Student: The target is a DUF1818 domain-containing protein from Gloeobacter. Its site sets a strand edge, with backbone groups to pair, beside a helix bearing a tryptophan among polar side chains. How can a nanobody satisfy both?

The target sequence is MNFWREAEGWIVAWESERTPYCTLVGGRDWSFELTLLETRQLLHTAEWLQRQWQASLRELMDEEALSCTAGNAALELEMSGTEHVWQLKLRLVGGRGAEGSWVSPDAAQVLAVLAELGGTGLLSFEGQETMNQDAQRVST

The starting nanobody is QVQLVESGGGLVQVGGSLRLSCVVSGSISDIDIFGWYRQAPGKRREMVADIRPFGLWIYAGSVKGRFTISRDNAKKTSYLQMNNVKPEDTGVYYCRLKQGTTYWGQGTQVTVSS

Modelled complex:
């Protein structure tokens, strides 16, 4: 199973058979690989951050700056800037210590592609856990 | 009937710390989102922090690195640890929860003095 989207300033790619690092995200001069868990956390965090960003923008006048950061134990995402000129920053938490950013409009395309990847259902851990548990029960 | 009661507000010096608590009572389980919002005089209520199950959080940029939201699901309680407070943190802090429906507390005053 593969998912591959790219443009001049960004890439989002996923390959189910690459382990432990199944996902590549990157910008113009940077990229890092993500584990399955990190990818799932990225998708959930991005969705929630984007909703909060839009909700917060509705309370601002044009050209006012805003910053929101969402995250968990694995990663942090920050959206910052104005409605029309903003950046998305991804930072991996812990020992791997990587950071990258996209500016609009690339950042908007990345968020849309992450939402597309999440909508496929291919990264659902729930289905894989159930199948593995059933296989273990059958063998015993 | 779901009720949210905030506590821990008060006067705090610039650079100091304060911990807010929000206790939820009534017939509600599996709380999805706990949150803290604040409203300064003459301003709209703004998000400070939200937290979901399994450690997923979001902060306003103005408090990131200074404030920490946490939750205790067994006690149906949310906490906001406020460190290195600034004058702009002054306002009424409201607890919020969401489980299908959104519920609000009545608020607790935080005043940052120099």
């Amino acid at each position: 199973m593969n998912f591959w989207r790219e443009a001049e300033g960004w890439i989002v790619a996923w390959e189910s058979e690459r382990t432990p690092y199944c996902t590549l995200v990157g910008g113009r001069d940077w990229s890092f690989e993500l584990t399955l868990l990190e990818t799932r956390q990225l998708l959930h965090t991005a969705e929630w951050l984007q909703r909060q960003w839009q909700a917060s923008l509705r309370e601002l006048m044009d050209e006012e700056a805003l910053s929101c950061t969402a995250g968990n134990a694995a990663l942090e995402l920050e959206m910052s800037g104005t409605e029309h000129v903003w950046q998305l920053k991804l930072r991996l938490v812990g020992g791997r210590g990587a950071e990258g950013s996209w500016v609009s409009p690339d950042a908007a395309q990345v968020l849309a592609v992450l939402a597309e990847l999440g909508g496929t259902g291919l990264l659902s851990f729930e289905g894989q856990e159930t199948m593995n548990q059933d296989a273990q029960r059958v063998s015993t | 009937q779901v009720q949210l009661v905030e506590s821990g507000g008060g006067l705090v010096q610039v650079g100091g710390s304060l911990r807010l608590s929000c206790v939820v009572s009534g017939s509600i389980s599996d709380i999805d989102i706990f949150g803290w919002y604040r409203q300064a005089p003459g301003k709209r209520r703004e998000m400070v922090a939200d937290i979901r199950p399994f450690g997923l959080w979001i902060y306003a940029g103005s408090v990131k690195g200074r404030f920490t939201i946490s939750r205790d699901n067994a006690k149906k309680t949310s906490y906001l640890q406020m460190n290195n407070v600034k004058p702009e943190d002054t306002g009424v802090y409201y607890c919020r929860l969401k489980q299908g429906t959104t519920y609000w507390g009545q608020g607790t005053q935080v005043t940052v003095s120099s």

Tutor: It begins with CDR2 along that strand and against the helix. Every structure and outcome here is a computed prediction, not a laboratory measurement. Numbering is sequential along each chain, and mutations are always in the binder.

Student: Gly55 in CDR2 only grazes target Gly71 and Asn72. What does G55F do to affinity?

Tutor: Predicted affinity falls sharply. Phe55 meets target Val138, but the pose shifts, and binder Asp50 and Ile58 lose contact with target Trp48 and Leu49, respectively. The loop may need glycine's small size or flexibility.

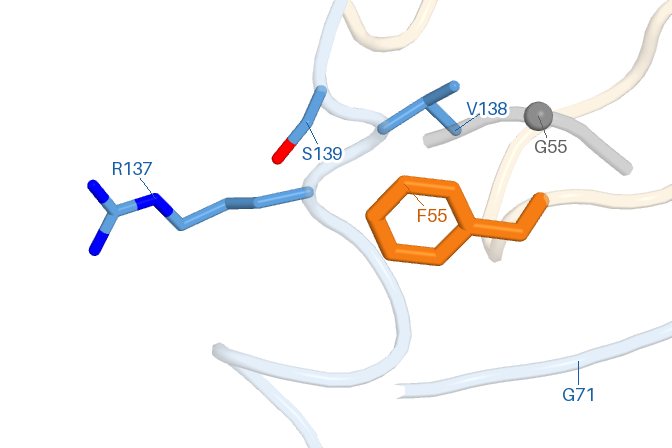
G55F near target Gly71 and Val138, with the old binder overlaid on the new pose, the old side chain gray, the new orange and target residues blue. In every panel, a dashed line is a polar contact in that particular model; the text follows the consensus of the predictions, so the two can differ.

Student: Asp50 in CDR2 rests on target Trp48. Does D50N tighten or loosen the complex?

Tutor: It tightens the modelled complex and becomes the baseline. Asn50 keeps that contact and hydrogen-bonds to target Gln52, while binder Ile33 also reaches the tryptophan. A neutral amide probably suits this aromatic surface better than a charge that is costly to strip of water.

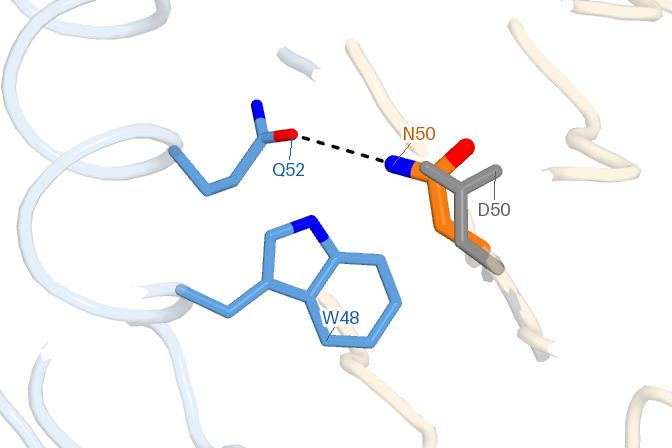
D50N beside target Trp48 and Gln52.

Student: Ile58 in CDR2 touches target Trp48, Gln52 and Ala70. Does I58V strengthen binding?

Tutor: No, predicted binding stays about the same, so isoleucine remains. Valine reaches the same partners, suggesting that the extra carbon matters little.

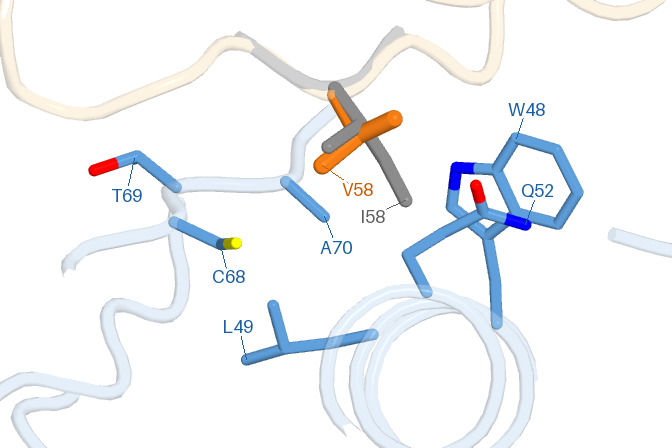
I58V among target Trp48, Gln52 and Ala70.

Student: In CDR2, Arg52 lies on target Trp48, near the similarly charged Arg51, while Phe54 has no stable contact. How would R52K+F54N change engagement?

Tutor: It strengthens predicted engagement, and both mutations join the baseline. Lys52 touches target Trp48 and hydrogen-bonds to His44. Binder Trp57 gains target Asn72, and binder Arg96 bonds to target Thr140. Better polar pairing or less repulsion may help, but neither mutation can be credited alone.

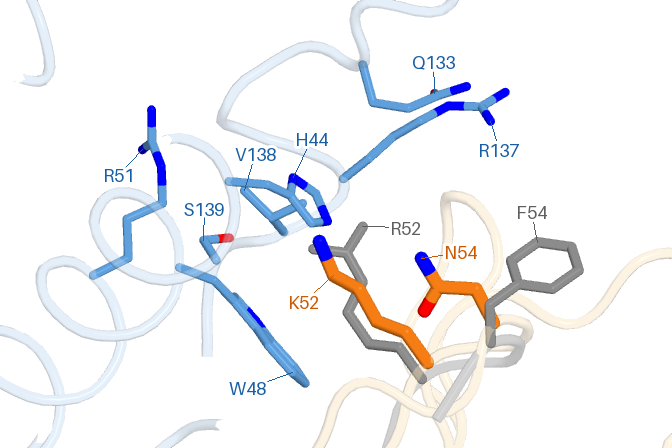
R52K+F54N with target His44, Trp48 and Arg51.

Student: Trp57 in CDR2 covers target Thr69, Ala70, Gly71, Asn72 and Glu76, hydrogen-bonding to the glycine's backbone. How does W57T affect affinity?

Tutor: Computed affinity drops steeply. Threonine keeps the hydrogen bonds but loses the packing, so the broad indole ring appears to supply what backbone pairing cannot.

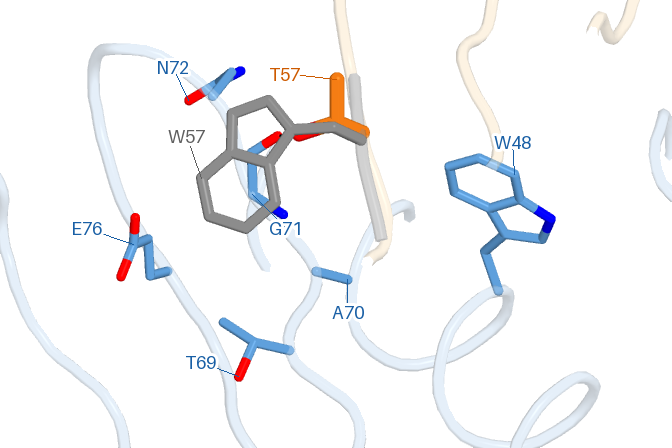
W57T against target Thr69, Gly71 and Glu76.

Student: Binder Ile58 contacts target Trp48, Gln52 and Ala70, and its neighbor Tyr59 pairs backbones with target Thr69. Is the complex tighter or looser with I58V+Y59H?

Tutor: Looser, in the model. His59 keeps the pairing and Val58 adds target Thr69, but binder Met47, Trp57 and Arg96 shed contacts. I58V was tolerated on an earlier baseline, so suspicion falls on histidine or the combination.

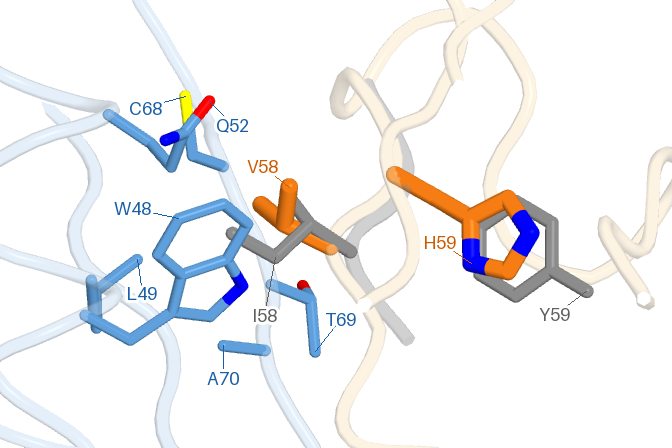
I58V+Y59H with target Trp48, Gln52 and Thr69.

Student: Asp32 in CDR1 has no regular partner, while Leu56 in CDR2 touches target His44, Thr45, Trp48 and Gly71. Does D32S+L56H improve binding?

Tutor: No, it is predicted to stay similar. Ser32 remains unengaged, and His56 trades leucine's partners for target Asn72, hinting that they are dispensable.

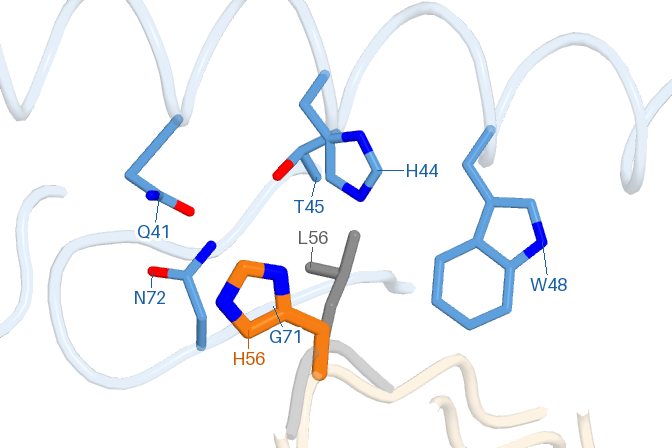
L56H near target His44, Trp48 and Asn72.

Student: How would W57M, replacing the ring spread over target Thr69 to Asn72 and Glu76, alter engagement?

Tutor: It greatly weakens modelled engagement. Met57 retains only the backbone bond to target Gly71. A flexible hydrophobic chain seems a poor substitute for a flat ring.

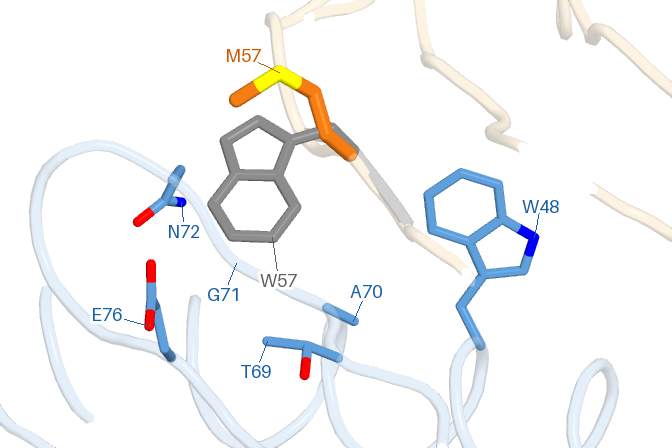
W57M against target Thr69, Gly71 and Glu76.

Student: L56R puts a charge where leucine meets target His44, Thr45, Trp48 and Gly71. What happens to affinity?

Tutor: No clear change is predicted. The pose shifts, and Arg56 keeps the helix contacts while hydrogen-bonding to target Gln41 and Thr45. Those bonds may merely repay the cost of displacing water.

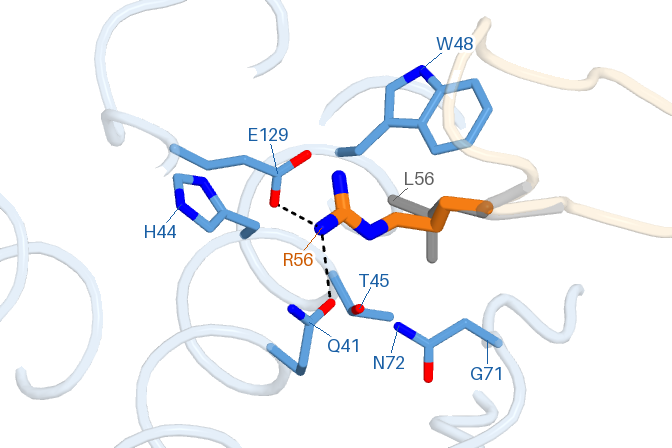
L56R with target Gln41, His44, Thr45 and Trp48.

Student: Ile33 in CDR1 leans on target Trp48 and Val138. Does I33F tighten or loosen the complex?

Tutor: Neither; the modelled complex is about as tight. Phe33 keeps only the tryptophan contact, and the larger ring apparently adds nothing.

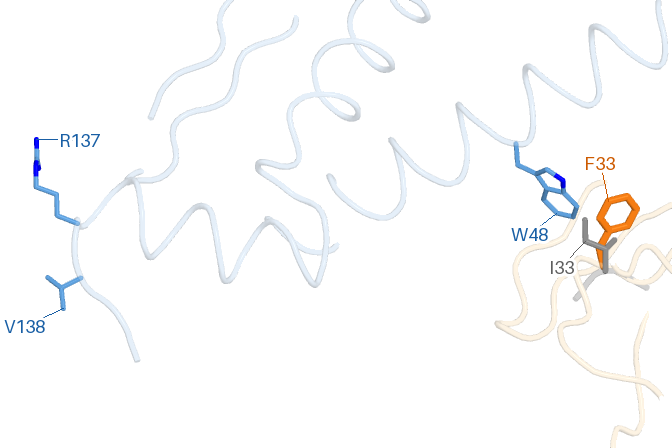
I33F beside target Trp48 and Val138.

Student: Lys98 in CDR3 hydrogen-bonds to target Ser139. Does K98Q strengthen binding?

Tutor: No, expected binding is much the same. Gln98 finds no lasting partner, and binder Arg96 releases target Thr140, suggesting that bonds to the target's tail contribute little.

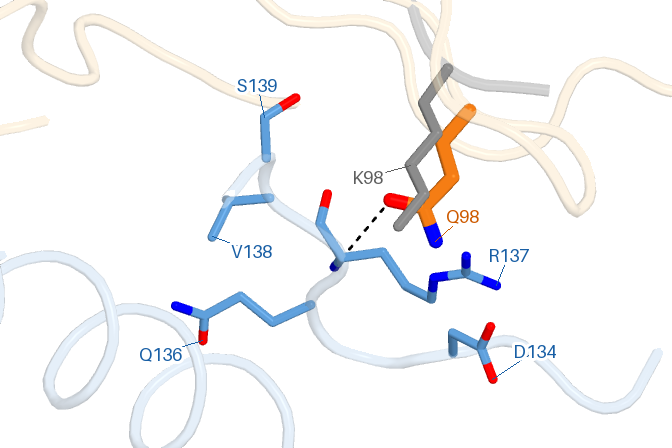
K98Q near target Arg137, Val138 and Ser139.

Student: Ile51 in CDR2 just brushes target Trp48. How would I51V change engagement?

Tutor: It leaves predicted engagement essentially unchanged. Valine's contact is equally marginal, so probably little is at stake.

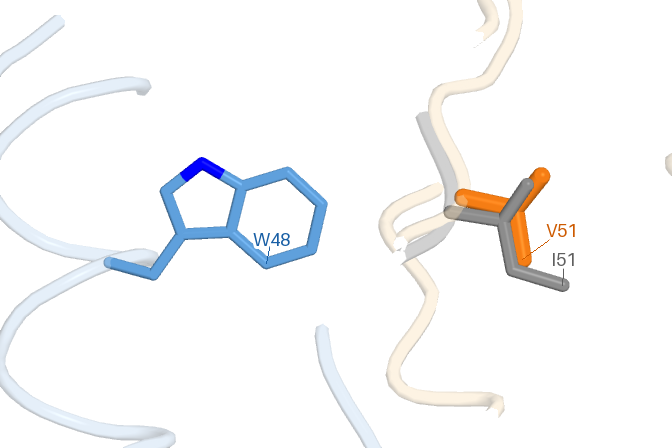
I51V with target Trp48.

Student: Binder Trp57 covers the target strand around Gly71, and binder Ile58 spans target Trp48, Gln52 and Ala70. What is the effect of W57T+I58V on affinity?

Tutor: A large predicted decrease. Val58 keeps its partners, while Thr57 holds only the hydrogen bonds. W57T alone also falls far behind, making the missing ring the likely cause.

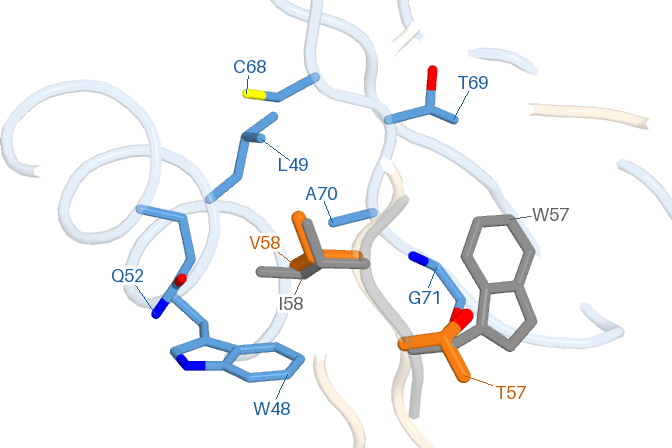
W57T+I58V with target Trp48, Gln52, Ala70 and Gly71.

Student: Binder Leu56 sits against the target helix and Gly71, and Arg96 in CDR3 bonds to target Thr140. Does L56P+R96N tighten or loosen things?

Tutor: Neither, by prediction. Pro56 touches target Asn72 instead, and Asn96 makes no persistent contact. Both original side chains look replaceable.

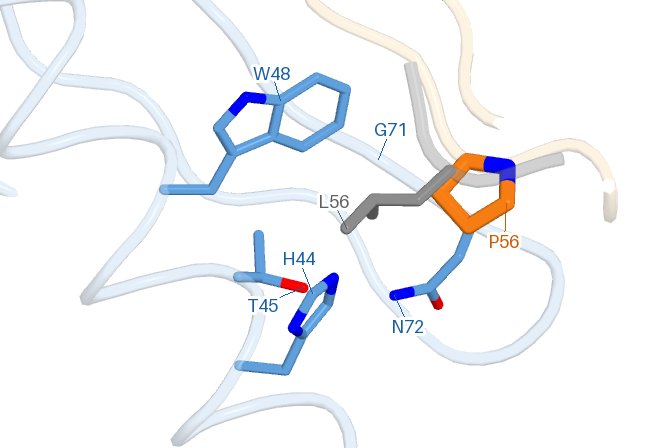
L56P near target Trp48, Gly71 and Asn72.

Student: Binder Asn50 touches target Trp48 and bonds to Gln52. Does the reversal N50D strengthen binding?

Tutor: No, predicted binding gets weaker. Aspartate stays on the tryptophan but loses the hydrogen bond, supporting a preference for the neutral amide in this baseline too.

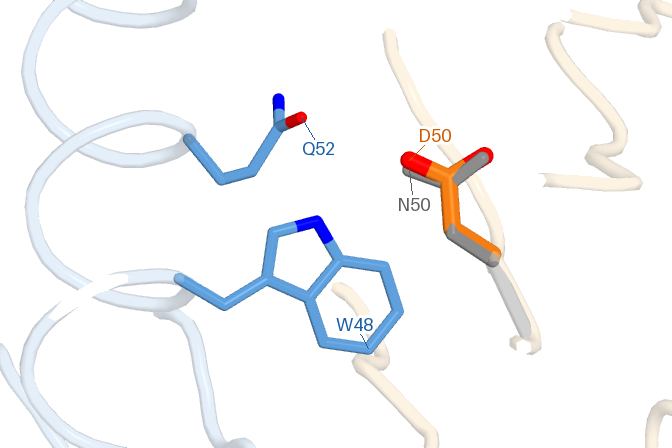
N50D beside target Trp48 and Gln52.

Student: Binder Ile33 contacts target Trp48 and Val138, and binder Lys98 bonds to target Ser139. How would I33D+K98R affect engagement?

Tutor: Modelled engagement hardly moves. Asp33 touches and hydrogen-bonds to target Trp48, while Arg98 disengages. Binder Asn50 loses its bond to target Gln52, so either something compensates or that bond is only part of asparagine's advantage.

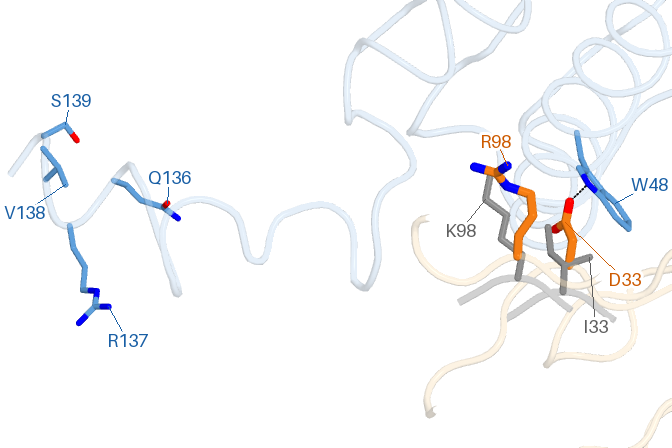
I33D+K98R with target Trp48, Val138 and Ser139.

Student: I33V+I51L alters one isoleucine resting on target Trp48 and Val138, and another skimming that tryptophan. How does affinity respond?

Tutor: There is no discernible predicted effect. Val33 keeps only target Trp48, and Leu51 stays peripheral. Contact with target Val138 again seems optional.

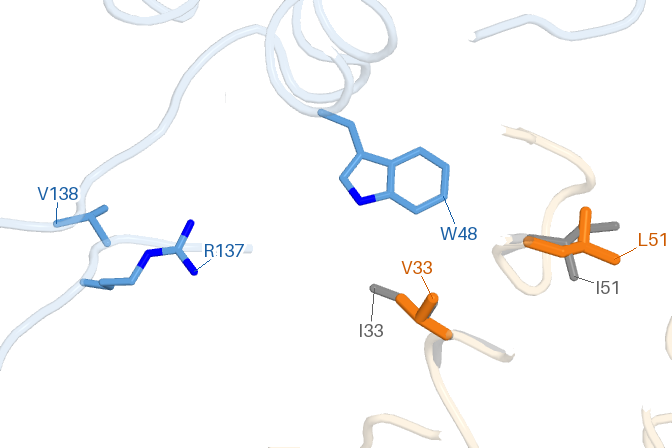
I33V+I51L near target Trp48 and Val138.

Student: Does L56F, replacing the leucine on target His44, Thr45, Trp48 and Gly71, tighten or loosen the complex?

Tutor: Neither, in the model. Phe56 lies against target Gln41, Trp48 and Asn72. This position appears to have room for very different side chains.

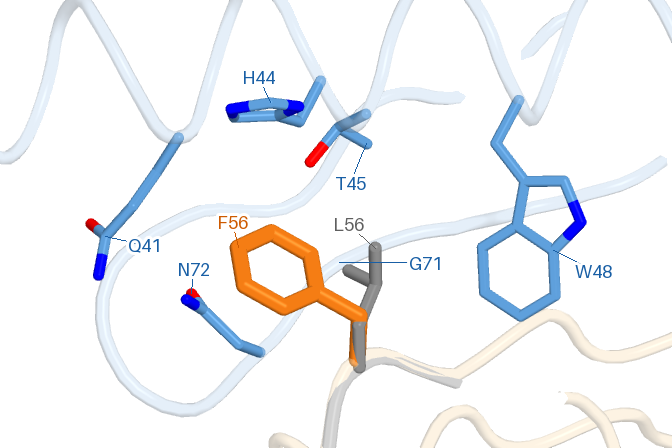
L56F with target Gln41, Trp48 and Asn72.

Student: Which design comes out best overall?

Tutor: The baseline carrying D50N+R52K+F54N. It is predicted to be far better than the start, with a confidently modelled interface.

Its sequence is QVQLVESGGGLVQVGGSLRLSCVVSGSISDIDIFGWYRQAPGKRREMVANIKPNGLWIYAGSVKGRFTISRDNAKKTSYLQMNNVKPEDTGVYYCRLKQGTTYWGQGTQVTVSS

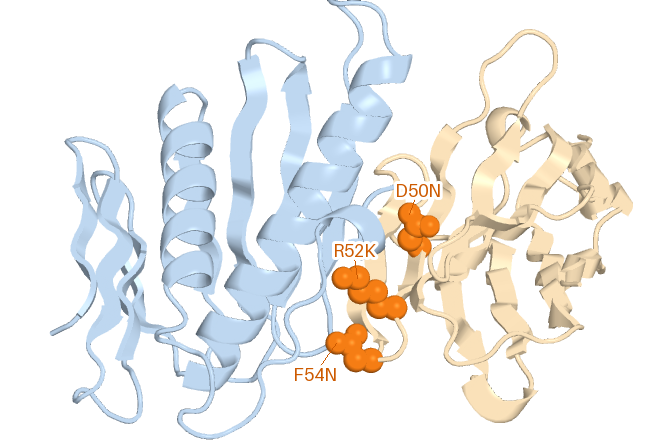
The final complex, with the target pale blue, the binder pale orange and side chains that differ from the start as orange spheres.

Student: So what does this target want from a binder?

Tutor: The predictions favor backbone pairing from binder Trp57, Tyr59 and Gly61 to target Gly71, Thr69 and Ser67, with tryptophan's broad ring covering the strand. Around target Trp48, they favor a neutral amide at binder position 50 and a branched hydrophobic residue at 58. Binder Lys52, which reaches target His44, is favored together with Asn54.

Binder positions 33, 51, 56, 96 and 98 tolerate the substitutions tried without predicted gain, even when new hydrogen bonds form. The changes to avoid in the binder are losing the ring at 57, putting a bulky residue like phenylalanine at 55, restoring aspartate at 50, and combining Val58 with His59.